# Binding the strands and loops of a potassium transporter

A tryptophan marked one end of the site, where two strands of a potassium transporter from Thermodesulfobacteriota left room for a third. A 64-residue minibinder supplied that strand, with helices and a long tail covering the nearby surface.

Target sequence: MLVVDRDPAGLAAARDLGVETRRAEAVAFLRDHLGDHPPDWIVPAVPFHLAAAWCLEELGPGLVRHPIPPAVERAVPNPFRAAEDELYASHATWRCPPDCPEPADRCTVTGKPRPGDLFRLLAELDVPPFRPFVLRSHQLAPGVGGYRPETLLALRDALAAHTGPALLATACRCHGVVTGVLRTG

Starting binder: METEQQRRYREIAAKSDLTLLVDDPDFARAVILRLLRAARGEPPSSSDYTPSAGSSFLSQFRNL

A model of the two together, with the target as the first chain:
Amino acid sequence: MLVVDRDPAGLAAARDLGVETRRAEAVAFLRDHLGDHPPDWIVPAVPFHLAAAWCLEELGPGLVRHPIPPAVERAVPNPFRAAEDELYASHATWRCPPDCPEPADRCTVTGKPRPGDLFRLLAELDVPPFRPFVLRSHQLAPGVGGYRPETLLALRDALAAHTGPALLATACRCHGVVTGVLRTG
Amino acid sequence: METEQQRRYREIAAKSDLTLLVDDPDFARAVILRLLRAARGEPPSSSDYTPSAGSSFLSQFRNL
């Protein structure tokens, strides 16, 4: 396990737990290390949409932030619009238990089947002219989400082959974040 | 007795090369402790959870 943090205090805390550390900003670390000896799993633990920030860095200036249309906000469960270009969605109106195992067939809180897996719902959004591009976050441990470097690279490559507005999302079965972007070619 | 899901968590946490990209030491500590516990085949613990002053509904999206 490697912990990457730009803050020396966060590195000291990780070292006290016996974990290998590296001082770097998250997006810069991905830019420099995904092409050479990538990890098996990337675990985002940052207060921003990491996959989107990385794609913007990789494909800029040909990729810019773009407002999300209100039709997307109406099409996702329990929307929270954080900015013109950033939308959170969740099947929950509550704070989920941190130990939820994300069962495939039901919510642990309600005991009822999900309306659908959120990563699939977001991939199926039909709000022309926007194209959805969705990265699935997998539960690696209770309350810990992650994704494969190869899947993140494939997301970038799919977005690079697109021209026009897009919905760039990361989601698990229950929660998701959507960033509006424009691929200018 | 370890469940199939706890076995999967242990295999990922103990046998995979994981890179944590962090920007909050309290949240990072919680994630590290959960992964270390999973690597040992242990169930999650409430002691691995430390509420921060900025804890909110949005905190559950930090793993995305």
């Amino acid at each position: 396990m490697l912990v990457v943090d730009r803050d020396p205090a966060g590195l000291a805390a990780a070292r006290d737990l016996g974990v290998e550390t590296r001082r770097a900003e998250a997006v810069a670390f991905l830019r420099d290390h995904l092409g050479d000896h990538p990890p098996d799993w990337i675990v985002p633990a940052v207060p921003f949409h990491l996959a989107a920030a990385w794609c913007l860095e990789e494909l800029g200036p040909g990729l810019v932030r773009h407002p999300i249309p209100p039709a997307v906000e109406r099409a996702v469960p329990n929307p929270f619009r954080a900015a013109e270009d950033e939308l959170y969605a969740s099947h929950a109106t509550w704070r989920c238990p941190p130990d939820c195992p994300e069962p495939a067939d039901r919510c642990t809180v309600t005991g009822k089947p999900r309306p659908g897996d959120l990563f699939r719902l977001l991939a199926e959004l039909d709000v022309p002219p926007f194209r959805p591009f969705v990265l699935r976050s997998h539960q690696l441990a209770p309350g810990v989400g992650g994704y494969r470097p190869e899947t993140l690279l494939a997301l970038r490559d799919a977005l690079a082959a697109h021209t026009g507005p897009a919905l760039l999302a990361t989601a698990c079965r229950c929660h998701g974040v959507v960033t509006g972007v424009l691929r200018t070619g | 007795m370890e469940t199939e899901q706890q076995r999967r968590y242990r295999e990922i946490a103990a046998k995979s090369d994981l890179t944590l990209l962090v920007d909050d030491p309290d949240f990072a500590r919680a994630v590290i402790l959960r992964l270390l516990r999973a690597a040992r085949g242990e169930p999650p613990s409430s002691s691995d959870y430390t509420p921060s002053a900025g804890s909110s509904f949005l905190s559950q999206f930090r793993n995305l």

All structures and outcomes here were computed rather than measured, and real binding may differ. Each candidate carried replacements in the parent sequence, the best binder up to that point.

## The inserted strand and flanking helices

The first candidate was L20Y/V22R/R62F. In the binder's strand, L20 touched target M1, V3 and V43, and V22 touched target V3, D5 and A45; the tail's R62 only grazed the surface. Carrying these replacements, the binder was predicted to interact far more weakly than the parent sequence. It could not be placed reliably, so no contacts could explain the loss.

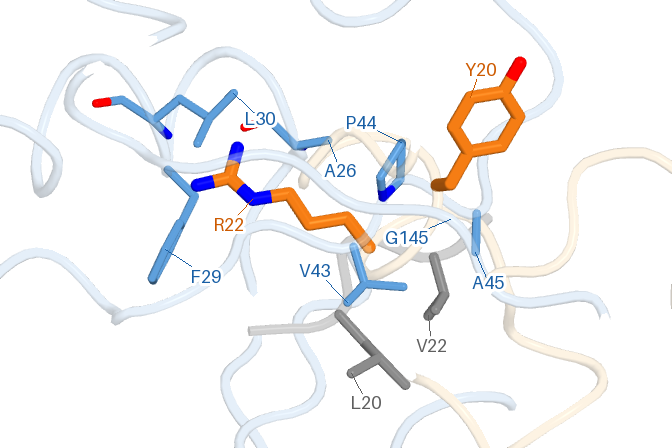
L20Y/V22R overlaid on the parent's pose, with old side chains gray, new ones orange, and target residues including F29, V43 and A45 blue. In every panel, a dashed line is a polar contact in that particular model; the text follows the consensus of the predictions, so the two can differ.

L18M altered a strand residue resting on the tryptophan, target W41. As a result, predicted affinity was gained, and the replacement was kept. Methionine retained that contact and also reached target V43 and L140, probably because its flexible, unbranched chain extended farther across the nonpolar patch.

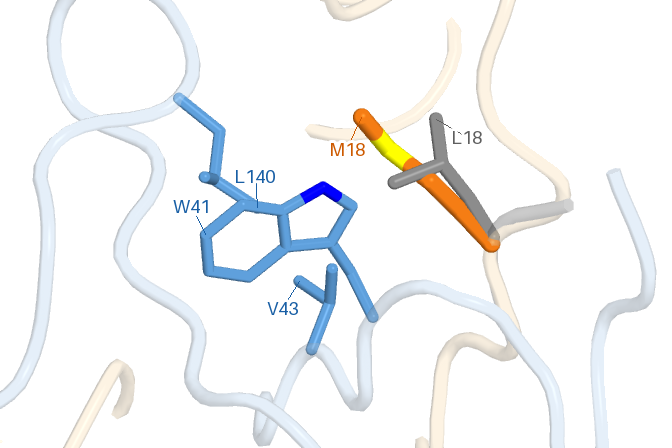
L18M beside target W41, V43 and L140.

In Y9Q/T19V/A30F, the first helix gave up a tyrosine lying along target Q139 to P142, the strand a threonine touching target F29 and P39, and the second helix an alanine without a steady partner. Modelled affinity increased, and all three were carried forward. Binder Q9 hydrogen-bonded to both backbone and side chain of target Q139, V19 added target L2 and I42, and F30 reached target P98 and G143. Valine plausibly suited its greasy surroundings better than threonine, though no replacement could be credited alone.

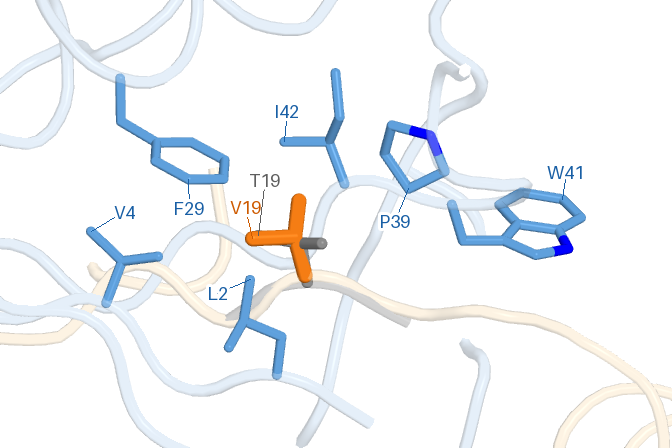
T19V among target L2, F29, P39 and I42.

V22L lengthened a strand side chain that lay against target V3 and D5. The predicted outcome, relative to the parent sequence, was a loss. Leucine kept the backbone bond to target V4 but no longer touched D5, suggesting that compact, beta-branched valine fitted better.

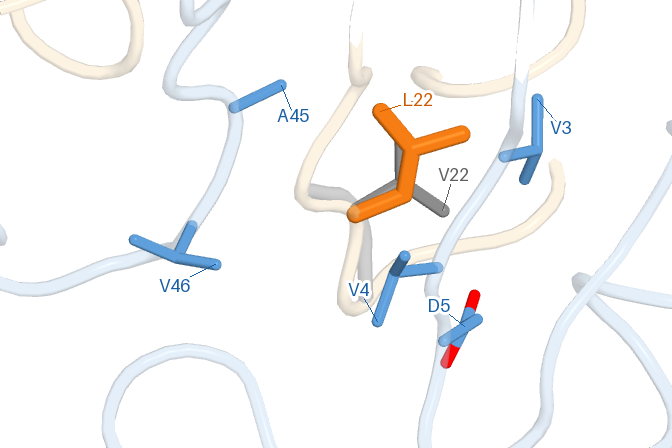
V22L near target V3, V4 and D5.

## The tail and the strand's surroundings

D17N/G54F/F61Y/N63G came next. Binder D17 sat near the like-charged target D40, and G54 bonded through its backbone to target R95. In the tail, F61 touched target Y88, H175 and G176, and N63 touched target V144. Computed affinity stood above that of the parent sequence, which this candidate succeeded. Binder N17 preserved its backbone bonds without the negative charge, and F54 added target P98, while Y61 and G63 shed some packing. Reduced repulsion or the ring's contact with proline may have helped, but neither was tested separately.

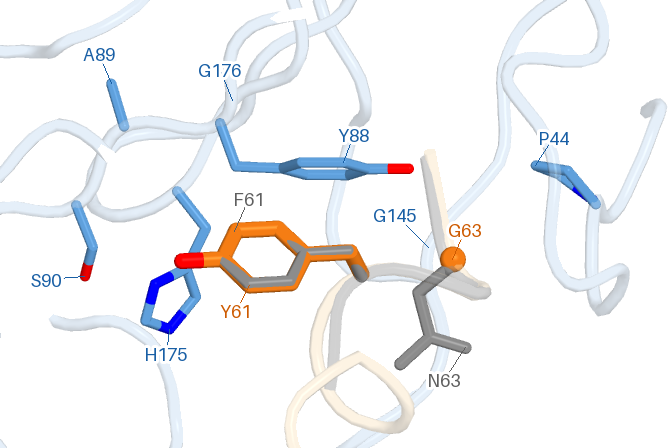
F61Y/N63G with target P44, Y88 and H175.

L20W/S56K/R62S/L64V changed the strand's central leucine and three tail positions. Binder S56 bonded to target R95, R62 paired with target A45, and L64 nestled among target T170, A171 and H175 to V177. The resulting interaction was predicted to be much weaker than the parent's. Binder W20 lost its backbone bond to target L2, S62 lost the pairing, and V64 no longer reached target H175 or G176. Both a crowded strand and a loosened tail were plausible causes.

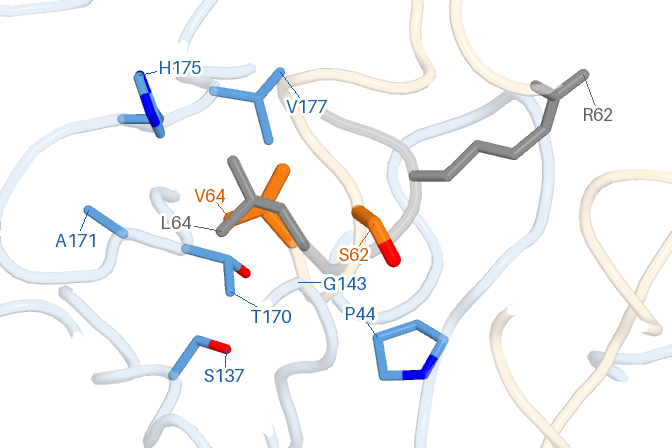
L64V/R62S near target P44, T170, A171 and V177.

L58F replaced a tail leucine touching target F80 and Y88. Predicted affinity was neither appreciably gained nor lost, and the parent sequence stayed. Phenylalanine touched only Y88 of that pair, so an added ring seemed to offer this aromatic patch no advantage.

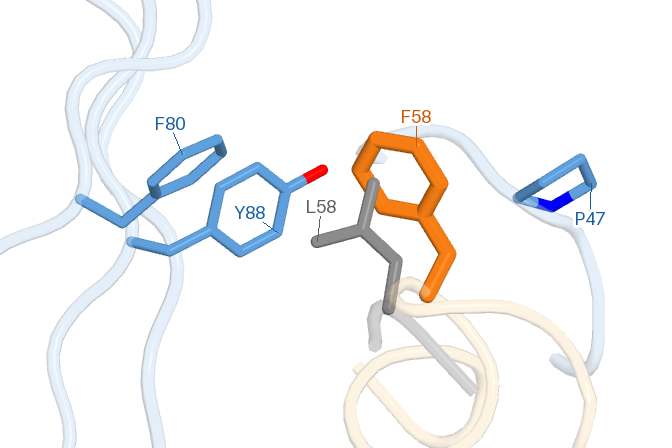
L58F beside target P47, F80 and Y88.

Before D23N/F30L/R62E, binder D23 touched target P47, F30 covered target P98 and G143, and R62 lay along target A45 and V46. With the replacements, expected affinity decreased. Binder N23 added target V46, but L30 had no lasting contact and E62 lost its backbone pairing. Either loss could have outweighed the addition.

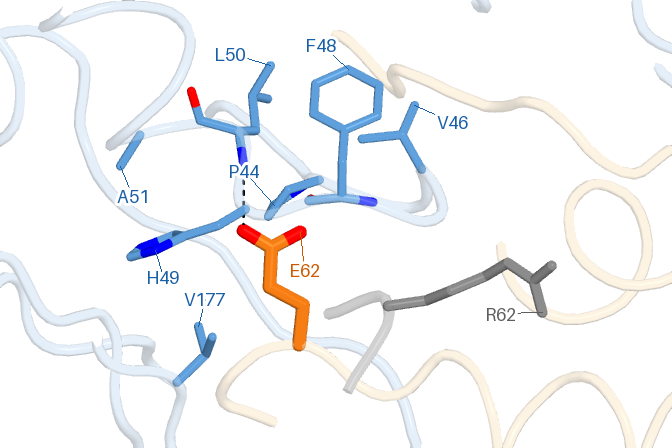
R62E near target P44, V46 and V177.

## Along the strand and the second helix

N17G/V19A/L20F/F54Y centred on the strand. Binder N17 paired with target D40 and W41, V19 and L20 filled nonpolar sites on opposite faces of the sheet, and F54 rested on target P98. The predicted outcome against the parent sequence was a large loss. Binder G17 lost its bond to target W41, and A19 lost target L2 and I42, whereas F20 and Y54 kept their predecessors' partners. The strand's entrance may have loosened, although strain from the ring at position 20 remained possible.

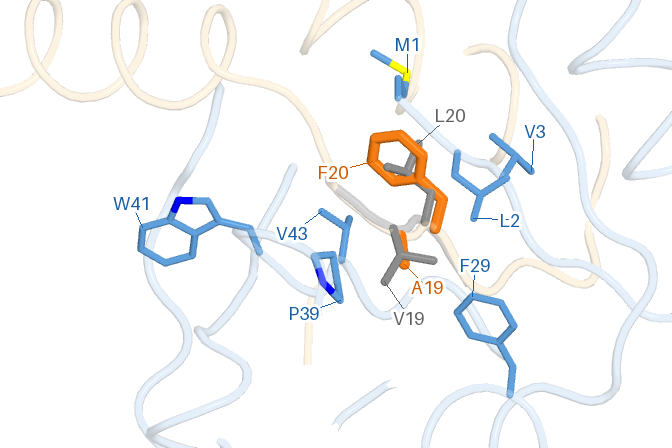
V19A/L20F among target L2, V3, F29 and V43.

I12M/L20E/L33A replaced binder I12, against target W41; L20, against target M1, V3 and V43; and L33, against target L17. Modelled affinity stood far below the parent's. Binder M12 added target L140, and A33 made little contact. More strikingly, E20 took over the partners of its binder neighbour L21, and N17 lost its backbone bonds. The strand had apparently slipped by one residue, perhaps because the original site could not accommodate a charge.

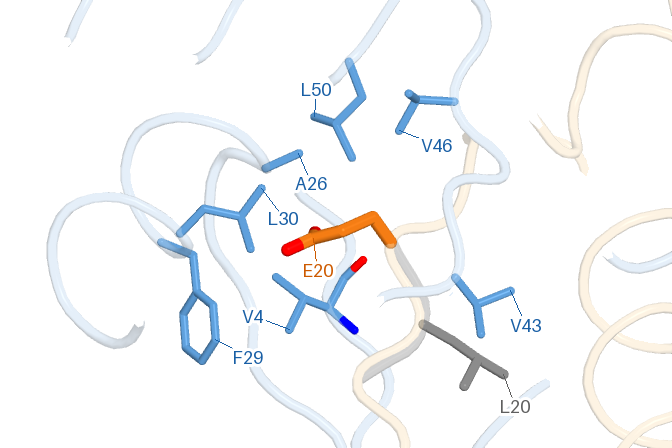
L20E with target V4, A26, V43 and L50.

N17K/L35W/F57Q/Y61E changed the strand's entrance beside target D40, a second-helix leucine touching target M1 and V144, and tail aromatics touching target F80, Y88 and H175. This binder was expected to interact more weakly than the parent sequence. Its K17 added target P39 and W35 reached target L140, but binder M18 lost both target L140 and W41. In the tail, Q57 lost target F80 and E61 lost target H175. Tryptophan may have displaced the methionine while the polar replacements weakened the tail's packing.

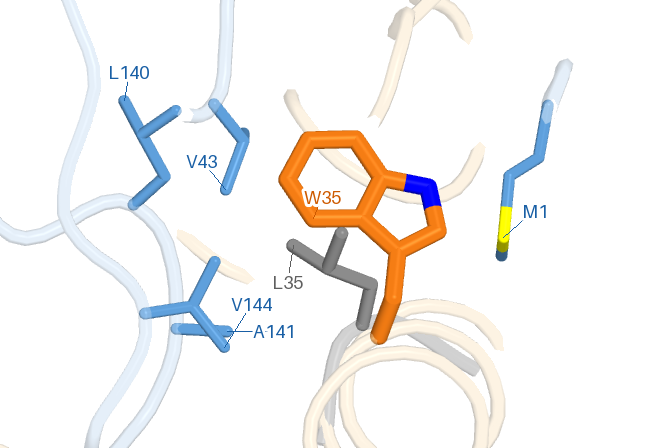
L35W beside target M1, L140 and V144.

## The proline-rich loops and the tail

F27Q/R34N/Q60E involved binder F27, on target A45; the loosely engaged Q60; and R34, which hydrogen-bonded to the backbones of target P98 and P142 and formed a salt bridge with target D99. Much predicted affinity was lost. The binder adopted a different pose, with Q27 on target M1, N34 on target L17 and E60 on target H175, suggesting that the second helix had lost its anchorage.

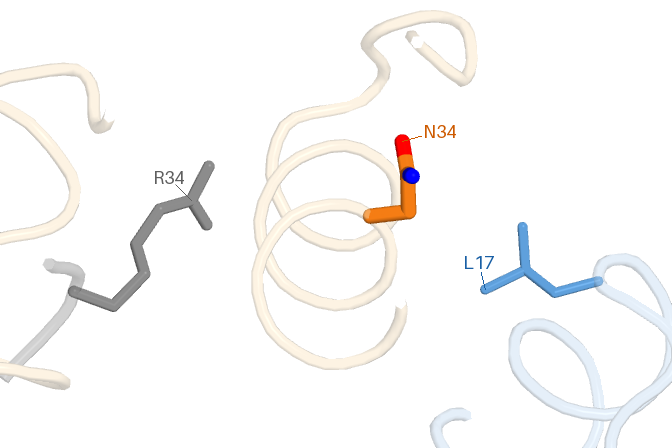
R34N near target L17, with the parent overlaid on the candidate's pose.

S55P altered a serine in the binder's short third helix that merely brushed target R95. Computed affinity roughly held, and the parent sequence was retained. Proline was similarly peripheral, which probably explained the tolerance, although binder G63 lost its bond to target S137.

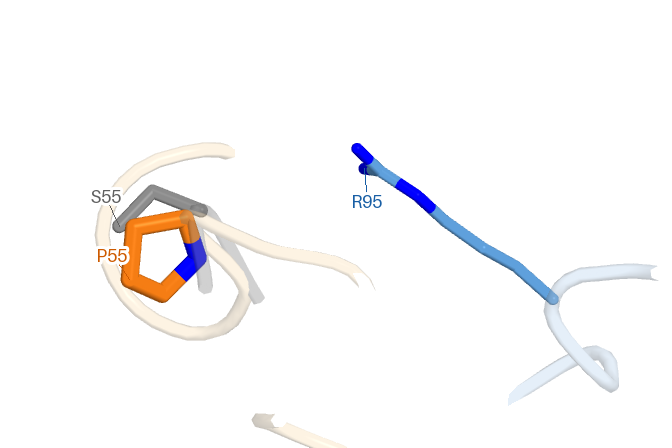
S55P beside target R95.

D23V/F57D/L58W/L64F replaced the aspartate on target P47, two tail residues covering target F80 and Y88, and the terminal leucine beside target T170 and V177. Compared with the parent sequence, the predicted result was a loss. Binder V23 and F64 gained contacts, but D57 and W58 left the aromatic patch and R62 lost its backbone pairing. Extra contact at the tip apparently could not compensate.

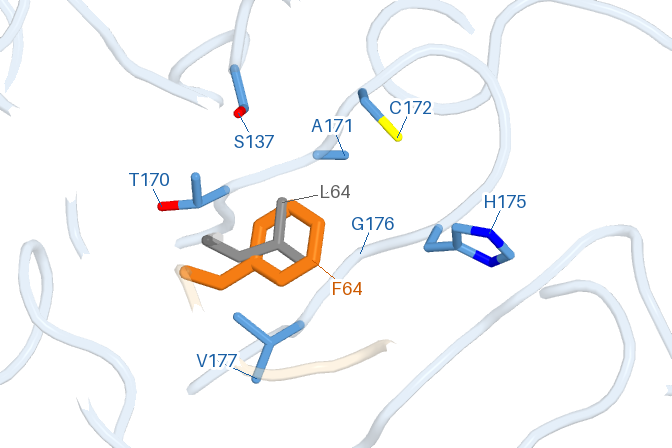
L64F among target S137, T170, H175 and V177.

R34K exchanged only the arginine bridging target P98, D99 and P142. Expected affinity stood below the parent's. Lysine still touched target V144 but made neither the hydrogen bonds nor the salt bridge. Positive charge alone thus seemed insufficient; arginine's broad guanidinium group can donate bonds to separated partners at once.

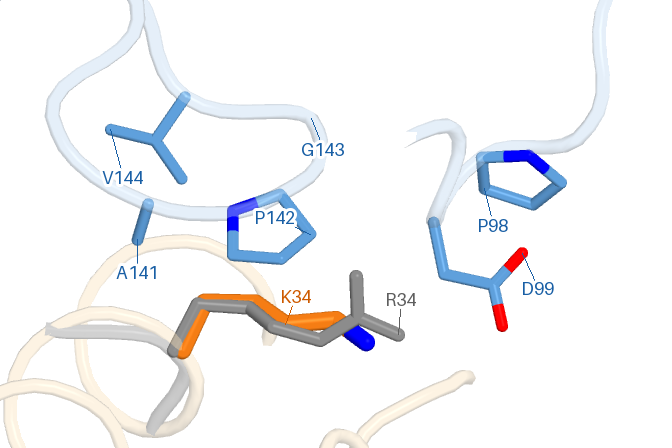
R34K with target P98, D99, P142 and V144.

## The two faces of the sheet

Q5W/Q9L/M18I/L21Y replaced two first-helix glutamines bonded to target Q139, the methionine on target W41, and the strand leucine enclosed by target V4, A26, L30 and L50. The modelled interaction was far weaker than the parent's. The glutamines' hydrogen bonds vanished and binder I18 lost target W41 and L140. Binder Y21 took target F29 and I42 from binder V19, which suggested crowding, though the effects could not be separated.

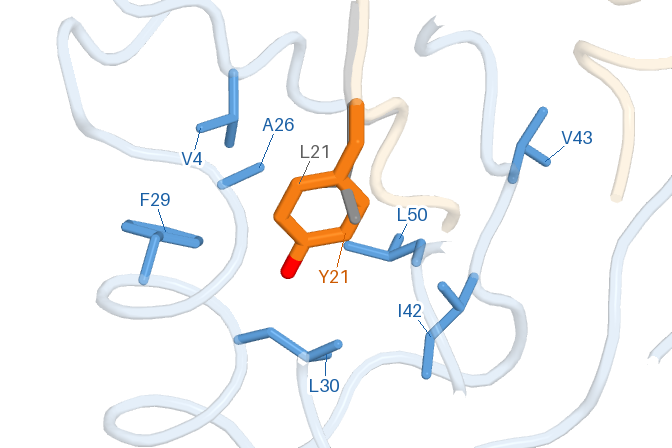
L21Y among target A26, F29, I42 and L50.

V22F put a ring in place of the valine against target V3 and D5. As a result, a great deal of predicted affinity was lost. Phenylalanine added target A45, but binder M18 and V19 lost contacts farther along, as though its bulk had unseated the strand.

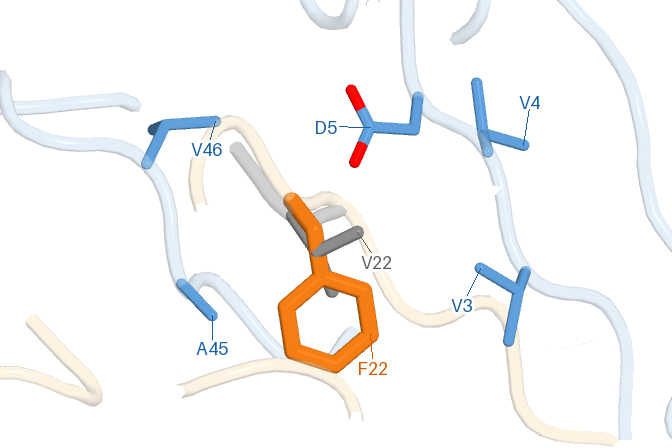
V22F near target V3, D5 and A45.

V22Y replaced the same valine, whose backbone paired with target V4. Predicted affinity decreased sharply. Tyrosine abandoned that pairing, hydrogen-bonded to target R6 and lay against target V46, P47 and F48, while binder N17 lost its bonds to target D40. As with leucine and phenylalanine, the side chain was probably too large for the original site.

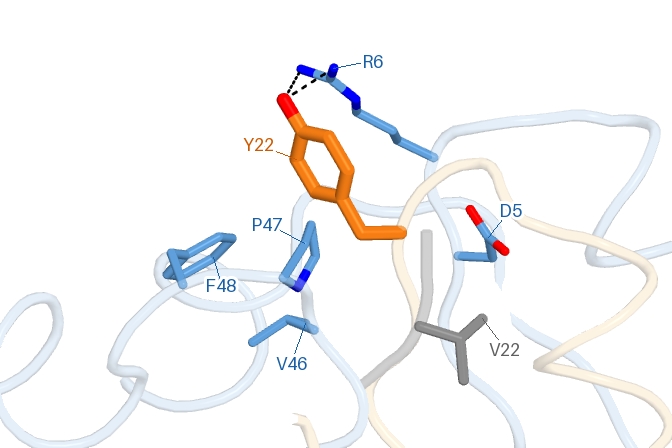
V22Y near target R6, V46, P47 and F48, with the parent overlaid on the candidate's pose.

## The assembled interface

The best design was the fifth candidate, which had accumulated Y9Q/D17N/L18M/T19V/A30F/G54F/F61Y/N63G and was predicted to bind far better than the starting binder.

Final binder: METEQQRRQREIAAKSNMVLLVDDPDFARFVILRLLRAARGEPPSSSDYTPSAFSSFLSQYRGL

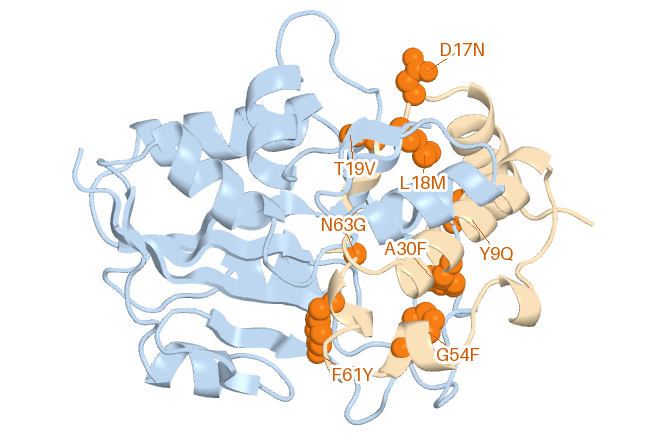
The final complex, with the target pale blue, the binder pale orange and side chains differing from the start as orange spheres.

The predictions favored a binder strand paired along both edges, with closely fitted nonpolar side chains: methionine at 18, valine at 19 and 22, and leucine at 20 and 21. Around it they favored arginine at binder position 34 and, on evidence from combined replacements, glutamines at 5 and 9, neutral asparagine at 17, phenylalanines at 30 and 54 beside target P98, and hydrophobic tail residues at 57, 58, 61 and 64. They disfavored enlarging position 22 or substituting lysine at 34, as well as every combination that put a ring or charge at 20, tyrosine at 21, or a polar residue at 57.